# Editing a nanobody against a MazF family transcriptional regulator

The target is a MazF family transcriptional regulator from Nitrospirota.

Target sequence: MTSYDRGDVVLATLPFSGLTGIKQRPAVVVSAPHPSVDLLLLPPTSKLEHLQLGEFALADWKAAGLLFPSAIKRGLFTLDSARINRRFGRLTTADQEGLNRALRLWLGL

Starting nanobody, numbered sequentially along the chain: QVQLVESGGGLVQAGGSLRLSCAASGRTFSNDPMGWFRQAPGKEREFVAVVLWSGSLTDYAHSVKGRFTISRDNAKNTVYLQMNSLKPEDTAVYYCAVNDDSQGDPGEVYWGQGTQVTVSS

This is the structural model for those sequences.
Amino acid sequence: MTSYDRGDVVLATLPFSGLTGIKQRPAVVVSAPHPSVDLLLLPPTSKLEHLQLGEFALADWKAAGLLFPSAIKRGLFTLDSARINRRFGRLTTADQEGLNRALRLWLGL
Amino acid sequence: QVQLVESGGGLVQAGGSLRLSCAASGRTFSNDPMGWFRQAPGKEREFVAVVLWSGSLTDYAHSVKGRFTISRDNAKNTVYLQMNSLKPEDTAVYYCAVNDDSQGDPGEVYWGQGTQVTVSS
Repeated sequence: MTSYDRGDVVLATLPFSGLTGIKQRPAVVVSAPHPSVDLLLLPPTSKLEHLQLGEFALADWKAAGLLFPSAIKRGLFTLDSARINRRFGRLTTADQEGLNRALRLWLGL
Repeated sequence: QVQLVESGGGLVQAGGSLRLSCAASGRTFSNDPMGWFRQAPGKEREFVAVVLWSGSLTDYAHSVKGRFTISRDNAKNTVYLQMNSLKPEDTAVYYCAVNDDSQGDPGEVYWGQGTQVTVSS
């Protein structure tokens, strides 16, 4: 069983489309490791215009393993770890701090 | 349905120039980033350059900064890579790519079939 750490960038099968079936997409793990198989994920987007409260563009999307400039937008998912295809990257420390700030804002912490 | 077709590759002597083109069809990508990647024999595919939808924001791999220029023509749904001062280390298959991150669908990267660039010493 593969363990996933907060800040990992993974390829995950998300329940995002009910029209064309299920597709895999990049997502950032935001939950701490836990014996349960469920993860909290945030899928990044390459649509960088009109970012809203707490949303931010990654300072170093290349180091994170992403193919294109990407932003963290509000949109948490819970997902069974069995739906993770693989880990292919990790956010830099600076971008993890941005993620922390966004999560505190969105969750009222 | 989305198709990307690269052109402009070939054999060139070191110090020379090539201009790659990539025409996209199947949908308009005027609001999506487009980019170039390359893969040399025995190496993983690596990032070369990306241009955002407006053409005003670009980024490059460190190894090509100052020598390569990415640009796009949204009216033609096409991205270009002008490669100057070519080195043998630039020898690779060059792929264009576009990220289709529609709100109703999971994000998907479409790839072209690649065009060979060979830089001789």

All structures and outcomes here come from computational predictions of the interface, not from measurements.

## p.Asn31Trp/p.Gly35Ile/p.Asp59Val

This design ranks worse than the parent sequence and yields no reliable pose. In the parent, CDR1 residues Asn31 and Gly35 only graze the target's Lys47 and Phe68, while Asp59 in CDR2 forms a salt bridge with target Lys62. Valine cannot make that bridge, though the added bulk in CDR1 could equally be responsible.

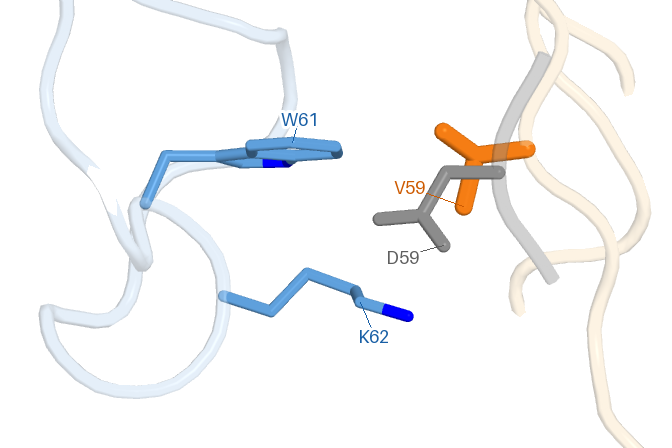
p.Asp59Val beside target Trp61 and Lys62, with the old side chain gray, the new one orange and target residues blue. These views use one predicted model apiece and draw its polar contacts as dashes; the discussion ignores those that don't recur across predictions.

## p.Asn31Asp/p.Glu108Leu/p.Val109Ala

The ranking holds steady, so the parent sequence stays. Asp31 remains at the fringe of target Lys47. In CDR3, Leu108 gives up the salt bridge to target Lys23, and the smaller Ala109 keeps target Phe68 but loses Leu67. The pose also shifts, which may help absorb these losses.

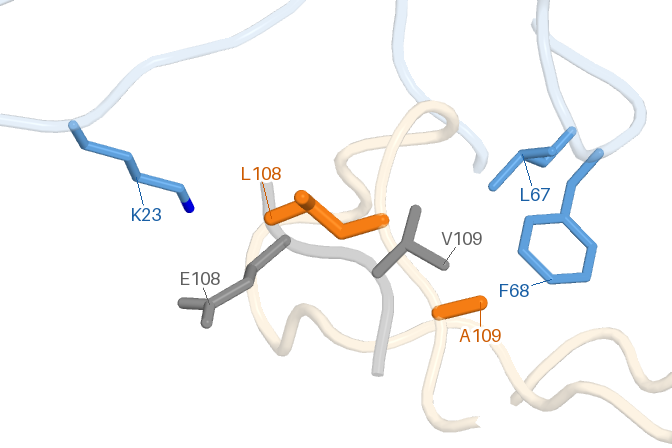
p.Val109Ala and p.Glu108Leu with target Lys23, Leu67 and Phe68.

## p.Gly35Leu/p.Gly104Ser

Replacing these glycines ranks worse, and no dependable complex emerges. Gly35 had brushed target Phe68, and Gly104 in CDR3 had brushed target Ser17. Both larger residues tried at position 35 appear in poorer designs, suggesting little room there, although neither is tested alone.

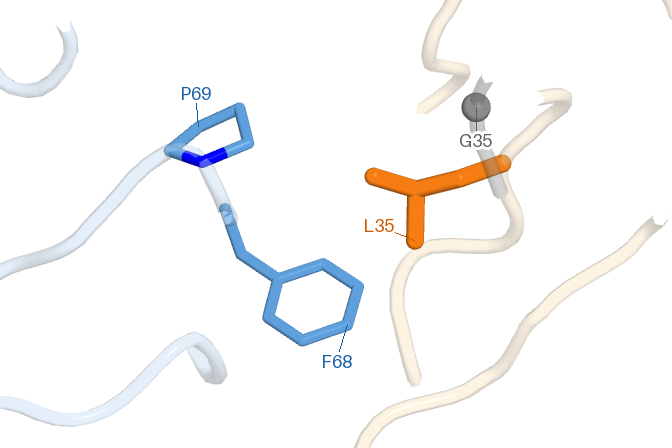
p.Gly35Leu near target Phe68 and Pro69.

## p.Asp101Leu/p.Gly104Ile/p.Val109Gly

The combination ranks worse, with an uncertain pose. The parent's Asp101, in CDR3, hydrogen-bonds to target Thr45 and the Ser46 backbone, which leucine's side chain cannot do. Gly109 also removes the side chain that rested on target Leu67 and Phe68. Either loss could matter, as could the bulk of Ile104.

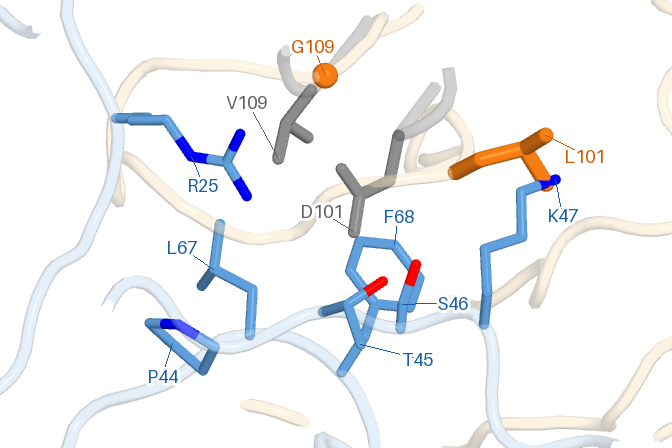
p.Asp101Leu and p.Val109Gly, overlaid on the parent's pose, with target Thr45, Ser46, Lys47, Leu67 and Phe68.

## p.Trp53His/p.Ala97Gly/p.Asp105Glu

These edits leave the ranking about where it was and are not kept. In CDR2, His53 gains a hydrogen bond to target Glu49 but loses tryptophan's contact with Leu48. Position 97 still only skims target Phe68. The longer Glu105 trades a hydrogen bond to target Ser17 for a salt bridge to Arg25, while binder Glu108 loses its bridge. Gains and losses appear to cancel.

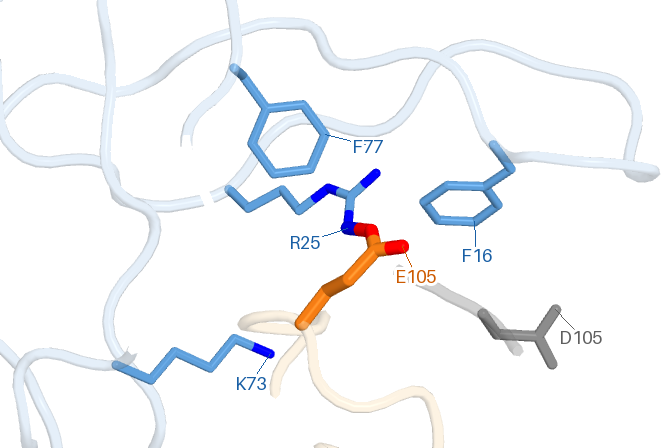
p.Asp105Glu near target Phe16 and Arg25, with the old binder overlaid on the new pose.

## p.Leu57Tyr/p.Gly104Pro

This pair ranks better and becomes the parent sequence. Leu57 in CDR2 had no consistent contact, whereas Tyr57 lies against target Pro69, and aromatic rings often pair well with proline. Pro104, like the glycine before it, hardly reaches target Ser17, but it may stiffen CDR3. The gain comes despite binder Glu108 losing its salt bridge to target Lys23.

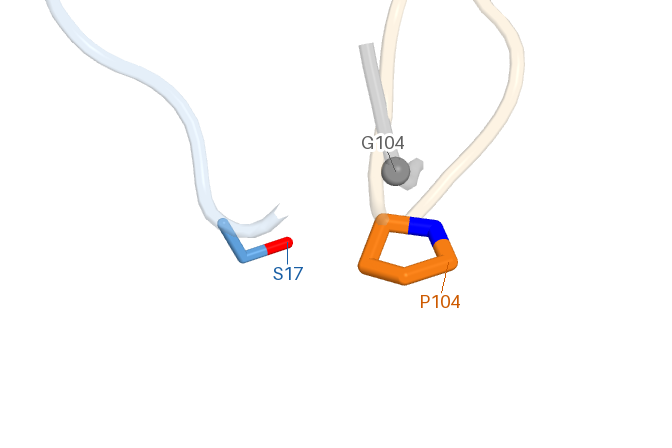
p.Gly104Pro next to target Ser17.

## p.Asn99Phe/p.Gln103Trp/p.Asp105Leu

With these hydrophobic CDR3 residues, the design ranks far worse and has no trustworthy pose. Phe99 cannot reproduce asparagine's hydrogen bond to target Ser46. Gln103 had no stable contact, and Asp105 lay against target Phe16. The large new rings may crowd the loop, but the edits cannot be separated.

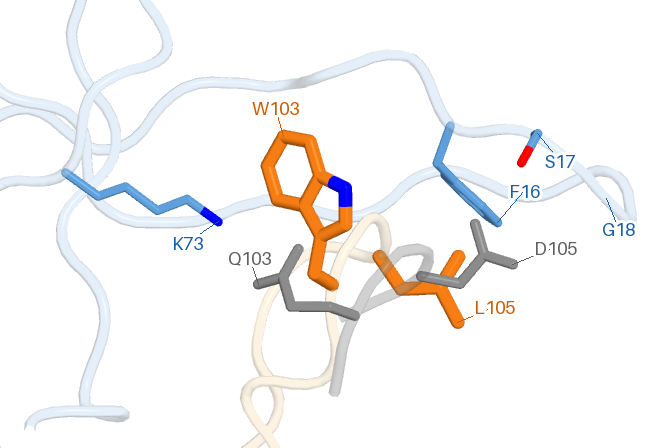
p.Asp105Leu and p.Gln103Trp near target Phe16, Ser17, Gly18 and Lys73.

## p.Asp105His/p.Val109Phe

The result ranks far worse, and the binder's placement is unresolved. In the parent, Asp105 meets target Phe16 and Val109 sits against target Leu67 and Phe68. Phenylalanine suits that greasy patch chemically, but it may be too large, and His105 may contribute to the drop.

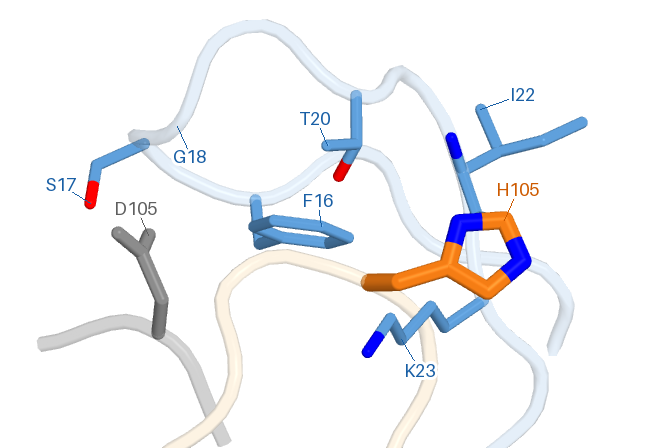
p.Asp105His, overlaid on the parent's pose, near target Phe16, Ser17 and Lys23.

## p.Tyr57Phe/p.Asp101Leu

This design ranks worse, again without a credible pose. Phe57 retains the ring that met target Pro69, while Leu101 removes the carboxylate that bonded to target Thr45 and Ser46. Since both Leu101 designs fare poorly, that polar loss is the likelier cause.

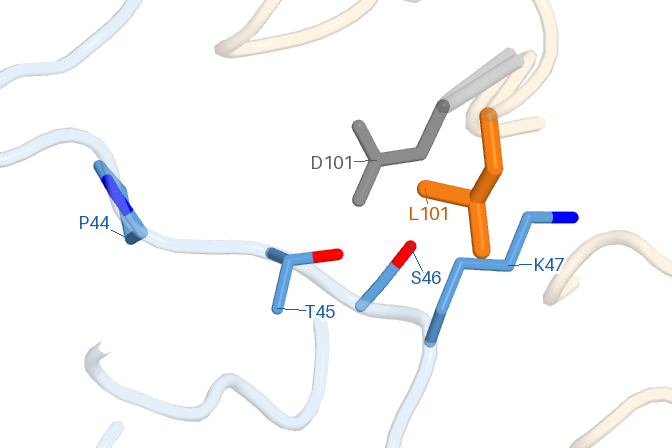
p.Asp101Leu, overlaid on the parent's pose, with target Pro44, Thr45, Ser46 and Lys47.

## p.Val50Met/p.Trp53Tyr/p.Pro104Glu

Together these rank worse than the parent sequence. Val50 in CDR2 nestles against target Trp61, Phe68 and Pro69, but the longer Met50 keeps only Pro69. Tyr53 has less contact with target Glu49 than tryptophan did, and Glu104 finds no lasting partner. The thinner packing plausibly explains the decline.

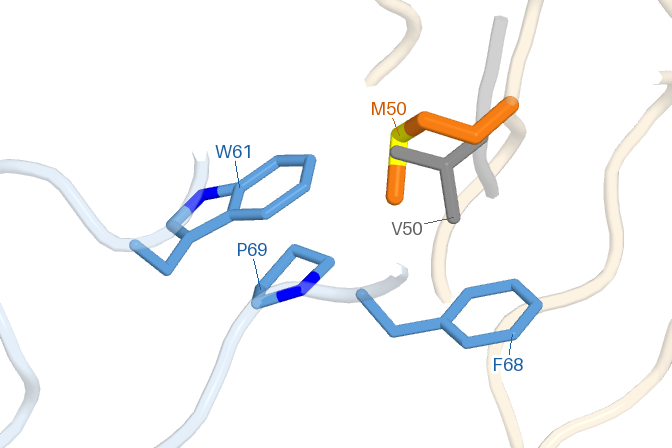
p.Val50Met with target Trp61, Phe68 and Pro69.

## p.Pro33Val/p.Asp105Leu

The design ranks level with the parent sequence, which is retained. Val33 in CDR1 preserves proline's contacts with target Ser46 and Phe68 and adds Pro69, but binder Val109 and Trp111 lose target Leu67. Leu105 rests on target Phe16 as aspartate did, so a charge seems unnecessary there.

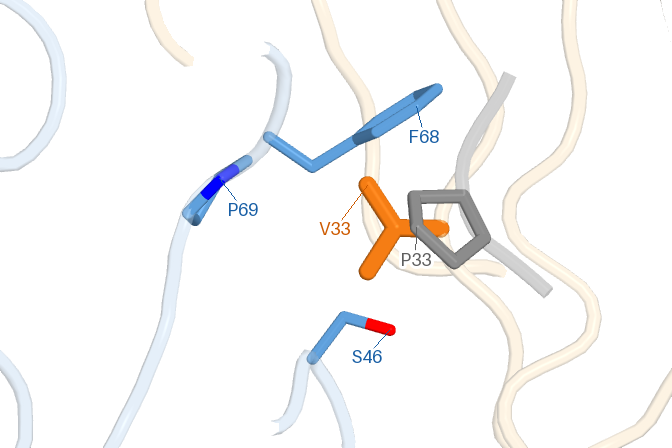
p.Pro33Val with target Ser46, Phe68 and Pro69.

## p.Asn31Asp/p.Gly107Trp

These edits rank better and are carried forward. Gly107 in CDR3 scarcely reached target Lys23, but Trp107 spreads across target Arg25, Pro26, Pro44 and Thr45, a surface well suited to a broad, flat ring. Asp31 exchanges a backbone hydrogen bond with target Lys47 for packing on Lys47 and His50 and a hydrogen bond to His50. Tryptophan looks like the main contributor, though it is not tested alone.

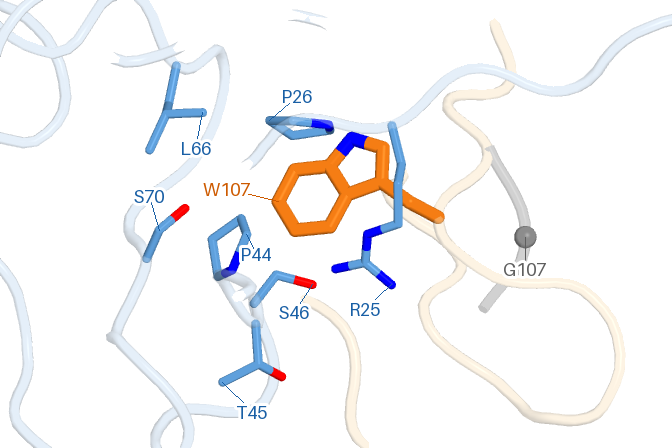
p.Gly107Trp with target Arg25, Pro26, Pro44 and Thr45, with the old binder overlaid on the new pose.

## p.Asp32Asn/p.Ser54Tyr/p.Asp105Glu

This combination ranks far worse. Neutral Asn32 in CDR1 loses the salt bridge to target Lys47, although binder Asp31 picks one up. In CDR2, Ser54 had hydrogen-bonded to target Glu49, whereas Tyr54 makes no regular contact. Glu105 loses a faint touch on target Ser17. How much each change costs is unclear.

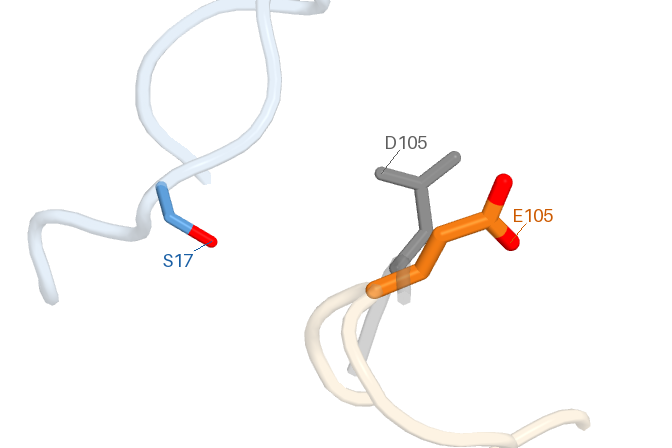
p.Asp105Glu near target Ser17.

## p.Ser54Tyr/p.Asp101Glu

The pair ranks far worse than the parent sequence. Glu101 keeps the hydrogen bond to target Thr45 and also reaches the Ser46 backbone, which looks favorable. Tyr54, however, again forfeits serine's hydrogen bonding to target Glu49, making it the more likely liability in this setting.

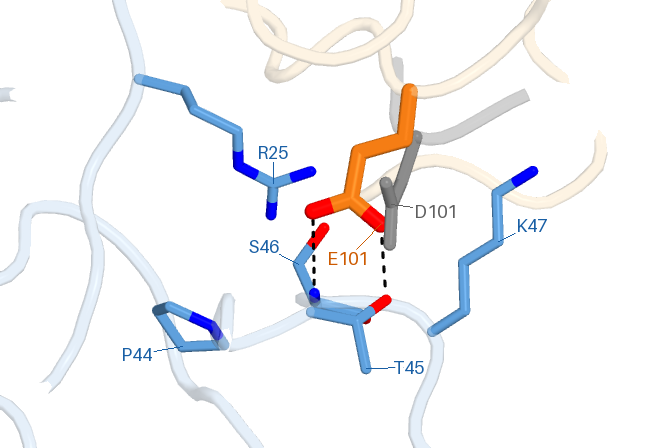
p.Asp101Glu with target Arg25, Thr45, Ser46 and Lys47.

## p.Tyr57Asn/p.Asp59Ser/p.Asn99Leu

The ranking is essentially unchanged, and the parent sequence stands. Asn57 leaves target Pro69, Ser59 drops the salt bridge to target Lys62, and Leu99 keeps its packing on target Ser46 and Phe68 without the hydrogen bond. New links may compensate: binder Trp53 hydrogen-bonds to target Glu49, and binder Asp101 pairs with target Arg25.

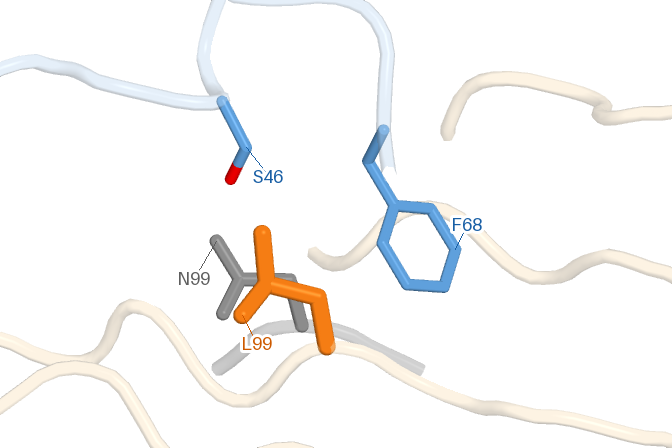
p.Asn99Leu with target Ser46 and Phe68.

## p.Ser54Tyr/p.Asp101Glu/p.Pro106Gly

This design ranks better and takes over as the parent sequence. It differs from the much poorer p.Ser54Tyr/p.Asp101Glu design only by Gly106 in CDR3, so that edit makes the difference in this background. Yet glycine, like proline, only skirts target Arg25.

The benefit is probably indirect, with a more flexible loop letting the binder settle. Tyr54 now lies against target Glu49, Glu101 hydrogen-bonds to both Thr45 and Ser46 of the target, and Asp31 forms a salt bridge with target Lys47.

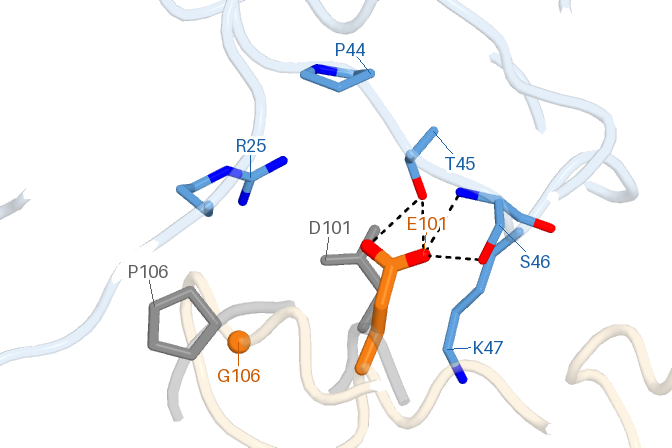
p.Asp101Glu and p.Pro106Gly with target Arg25, Thr45, Ser46 and Lys47.

## p.Leu52Ala/p.Asp59Asn/p.Glu101Gln

These substitutions rank far worse. Ala52 in CDR2 no longer reaches target Pro69, and Asn59 loses the salt bridge to target Lys62. Gln101 still hydrogen-bonds to target Thr45 and Ser46, but loses the Ser46 backbone and its contact with Lys47. Removing both acids near target lysines may be costly, though an earlier design tolerated losing Asp59.

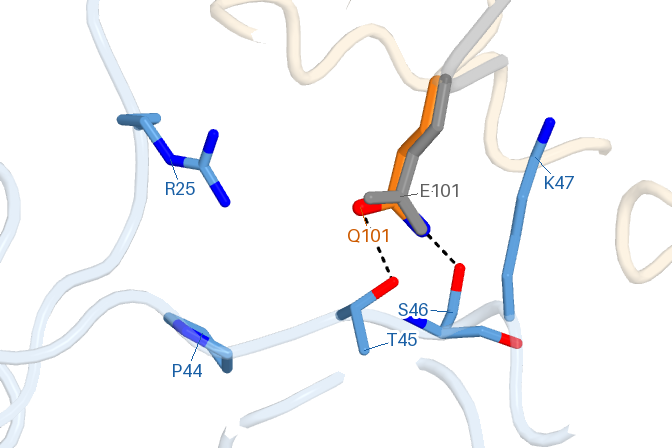
p.Glu101Gln with target Arg25, Thr45, Ser46 and Lys47.

## p.Leu52Val/p.Val98Leu

This pair ranks about the same and is set aside. The shorter Val52 loses target Pro69, while Leu98 in CDR3 stays as marginal to target Phe68 as valine was. The packing made by Leu52 therefore seems dispensable.

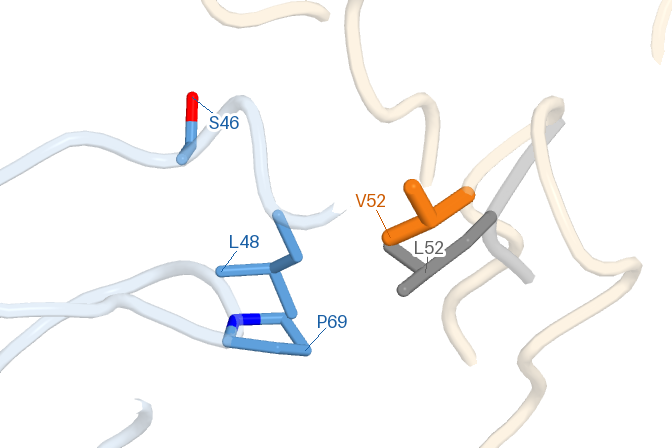
p.Leu52Val near target Ser46, Leu48 and Pro69.

## p.Asp32Asn/p.Leu52Gly/p.Val109Thr

The design ranks better and replaces the parent sequence. Gly52 gives up target Pro69, and Thr109 keeps target Leu67 but not Phe68. Binder Phe47 and Val50 pick up those released residues, and Trp53 gains a backbone hydrogen bond with target Glu49. Glycine may let CDR2 adopt a closer fit.

Both Asn32 and Asp31 now lack salt bridges to target Lys47, but like-charge encounters also vanish: binder Arg27 with target Lys47, and binder Asp31 with target Glu49. No edit can be credited alone.

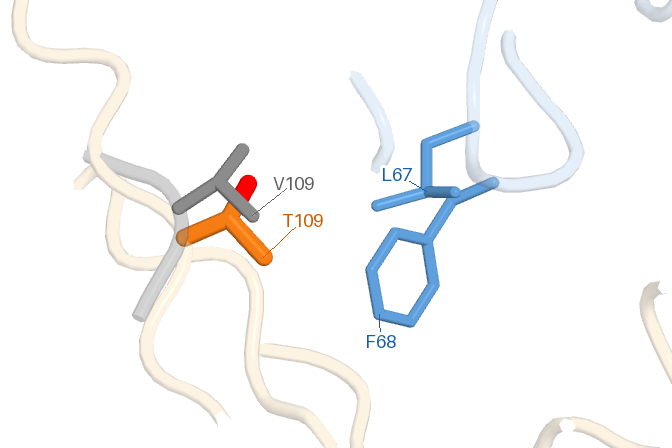
p.Val109Thr with target Leu67 and Phe68.

## What this target wants from a binder

That last design is the best overall and ranks far better than the starting nanobody, with a confidently predicted interface. It carries p.Asn31Asp/p.Asp32Asn/p.Leu52Gly/p.Ser54Tyr/p.Leu57Tyr/p.Asp101Glu/p.Gly104Pro/p.Pro106Gly/p.Gly107Trp/p.Val109Thr.

Final sequence: QVQLVESGGGLVQAGGSLRLSCAASGRTFSDNPMGWFRQAPGKEREFVAVVGWYGSYTDYAHSVKGRFTISRDNAKNTVYLQMNSLKPEDTAVYYCAVNDESQPDGWETYWGQGTQVTVSS

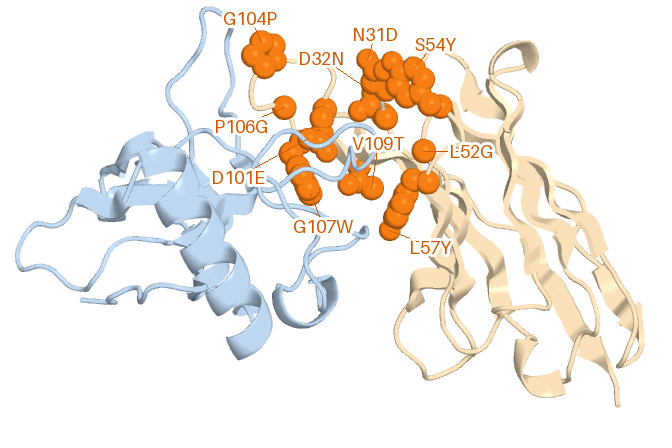
The final complex, with the target pale blue, the binder pale orange and side chains that differ from the start as orange spheres.

The predictions favor an acidic side chain at binder position 101, hydrogen-bonding to target Thr45 and Ser46 beside Lys47, and a broad aromatic at 107 covering target Arg25, Pro26, Pro44 and Thr45. Binder residues 53 to 57 hold target Glu49 largely through backbone hydrogen bonds, with Tyr54 and Tyr57 packing along the same target loop. Glycines at 52 and 106 appear to help these arrangements form.

The target's hydrophobic patch of Trp61, Leu67, Phe68 and Pro69 is covered by the binder's framework aromatics Phe37, Phe47 and Trp111, together with compact side chains at 50 and 109. Salt bridges to target Lys23, Lys47 and Lys62 each prove dispensable in some designs.

The predictions lean against bulk at binder position 35, methionine at 50, phenylalanine at 99 or 109, and loss of the acid at 101, though all were tested alongside other edits. They also disfavor pairing Tyr54 with Pro106, so the CDR2 and CDR3 loops are best considered together.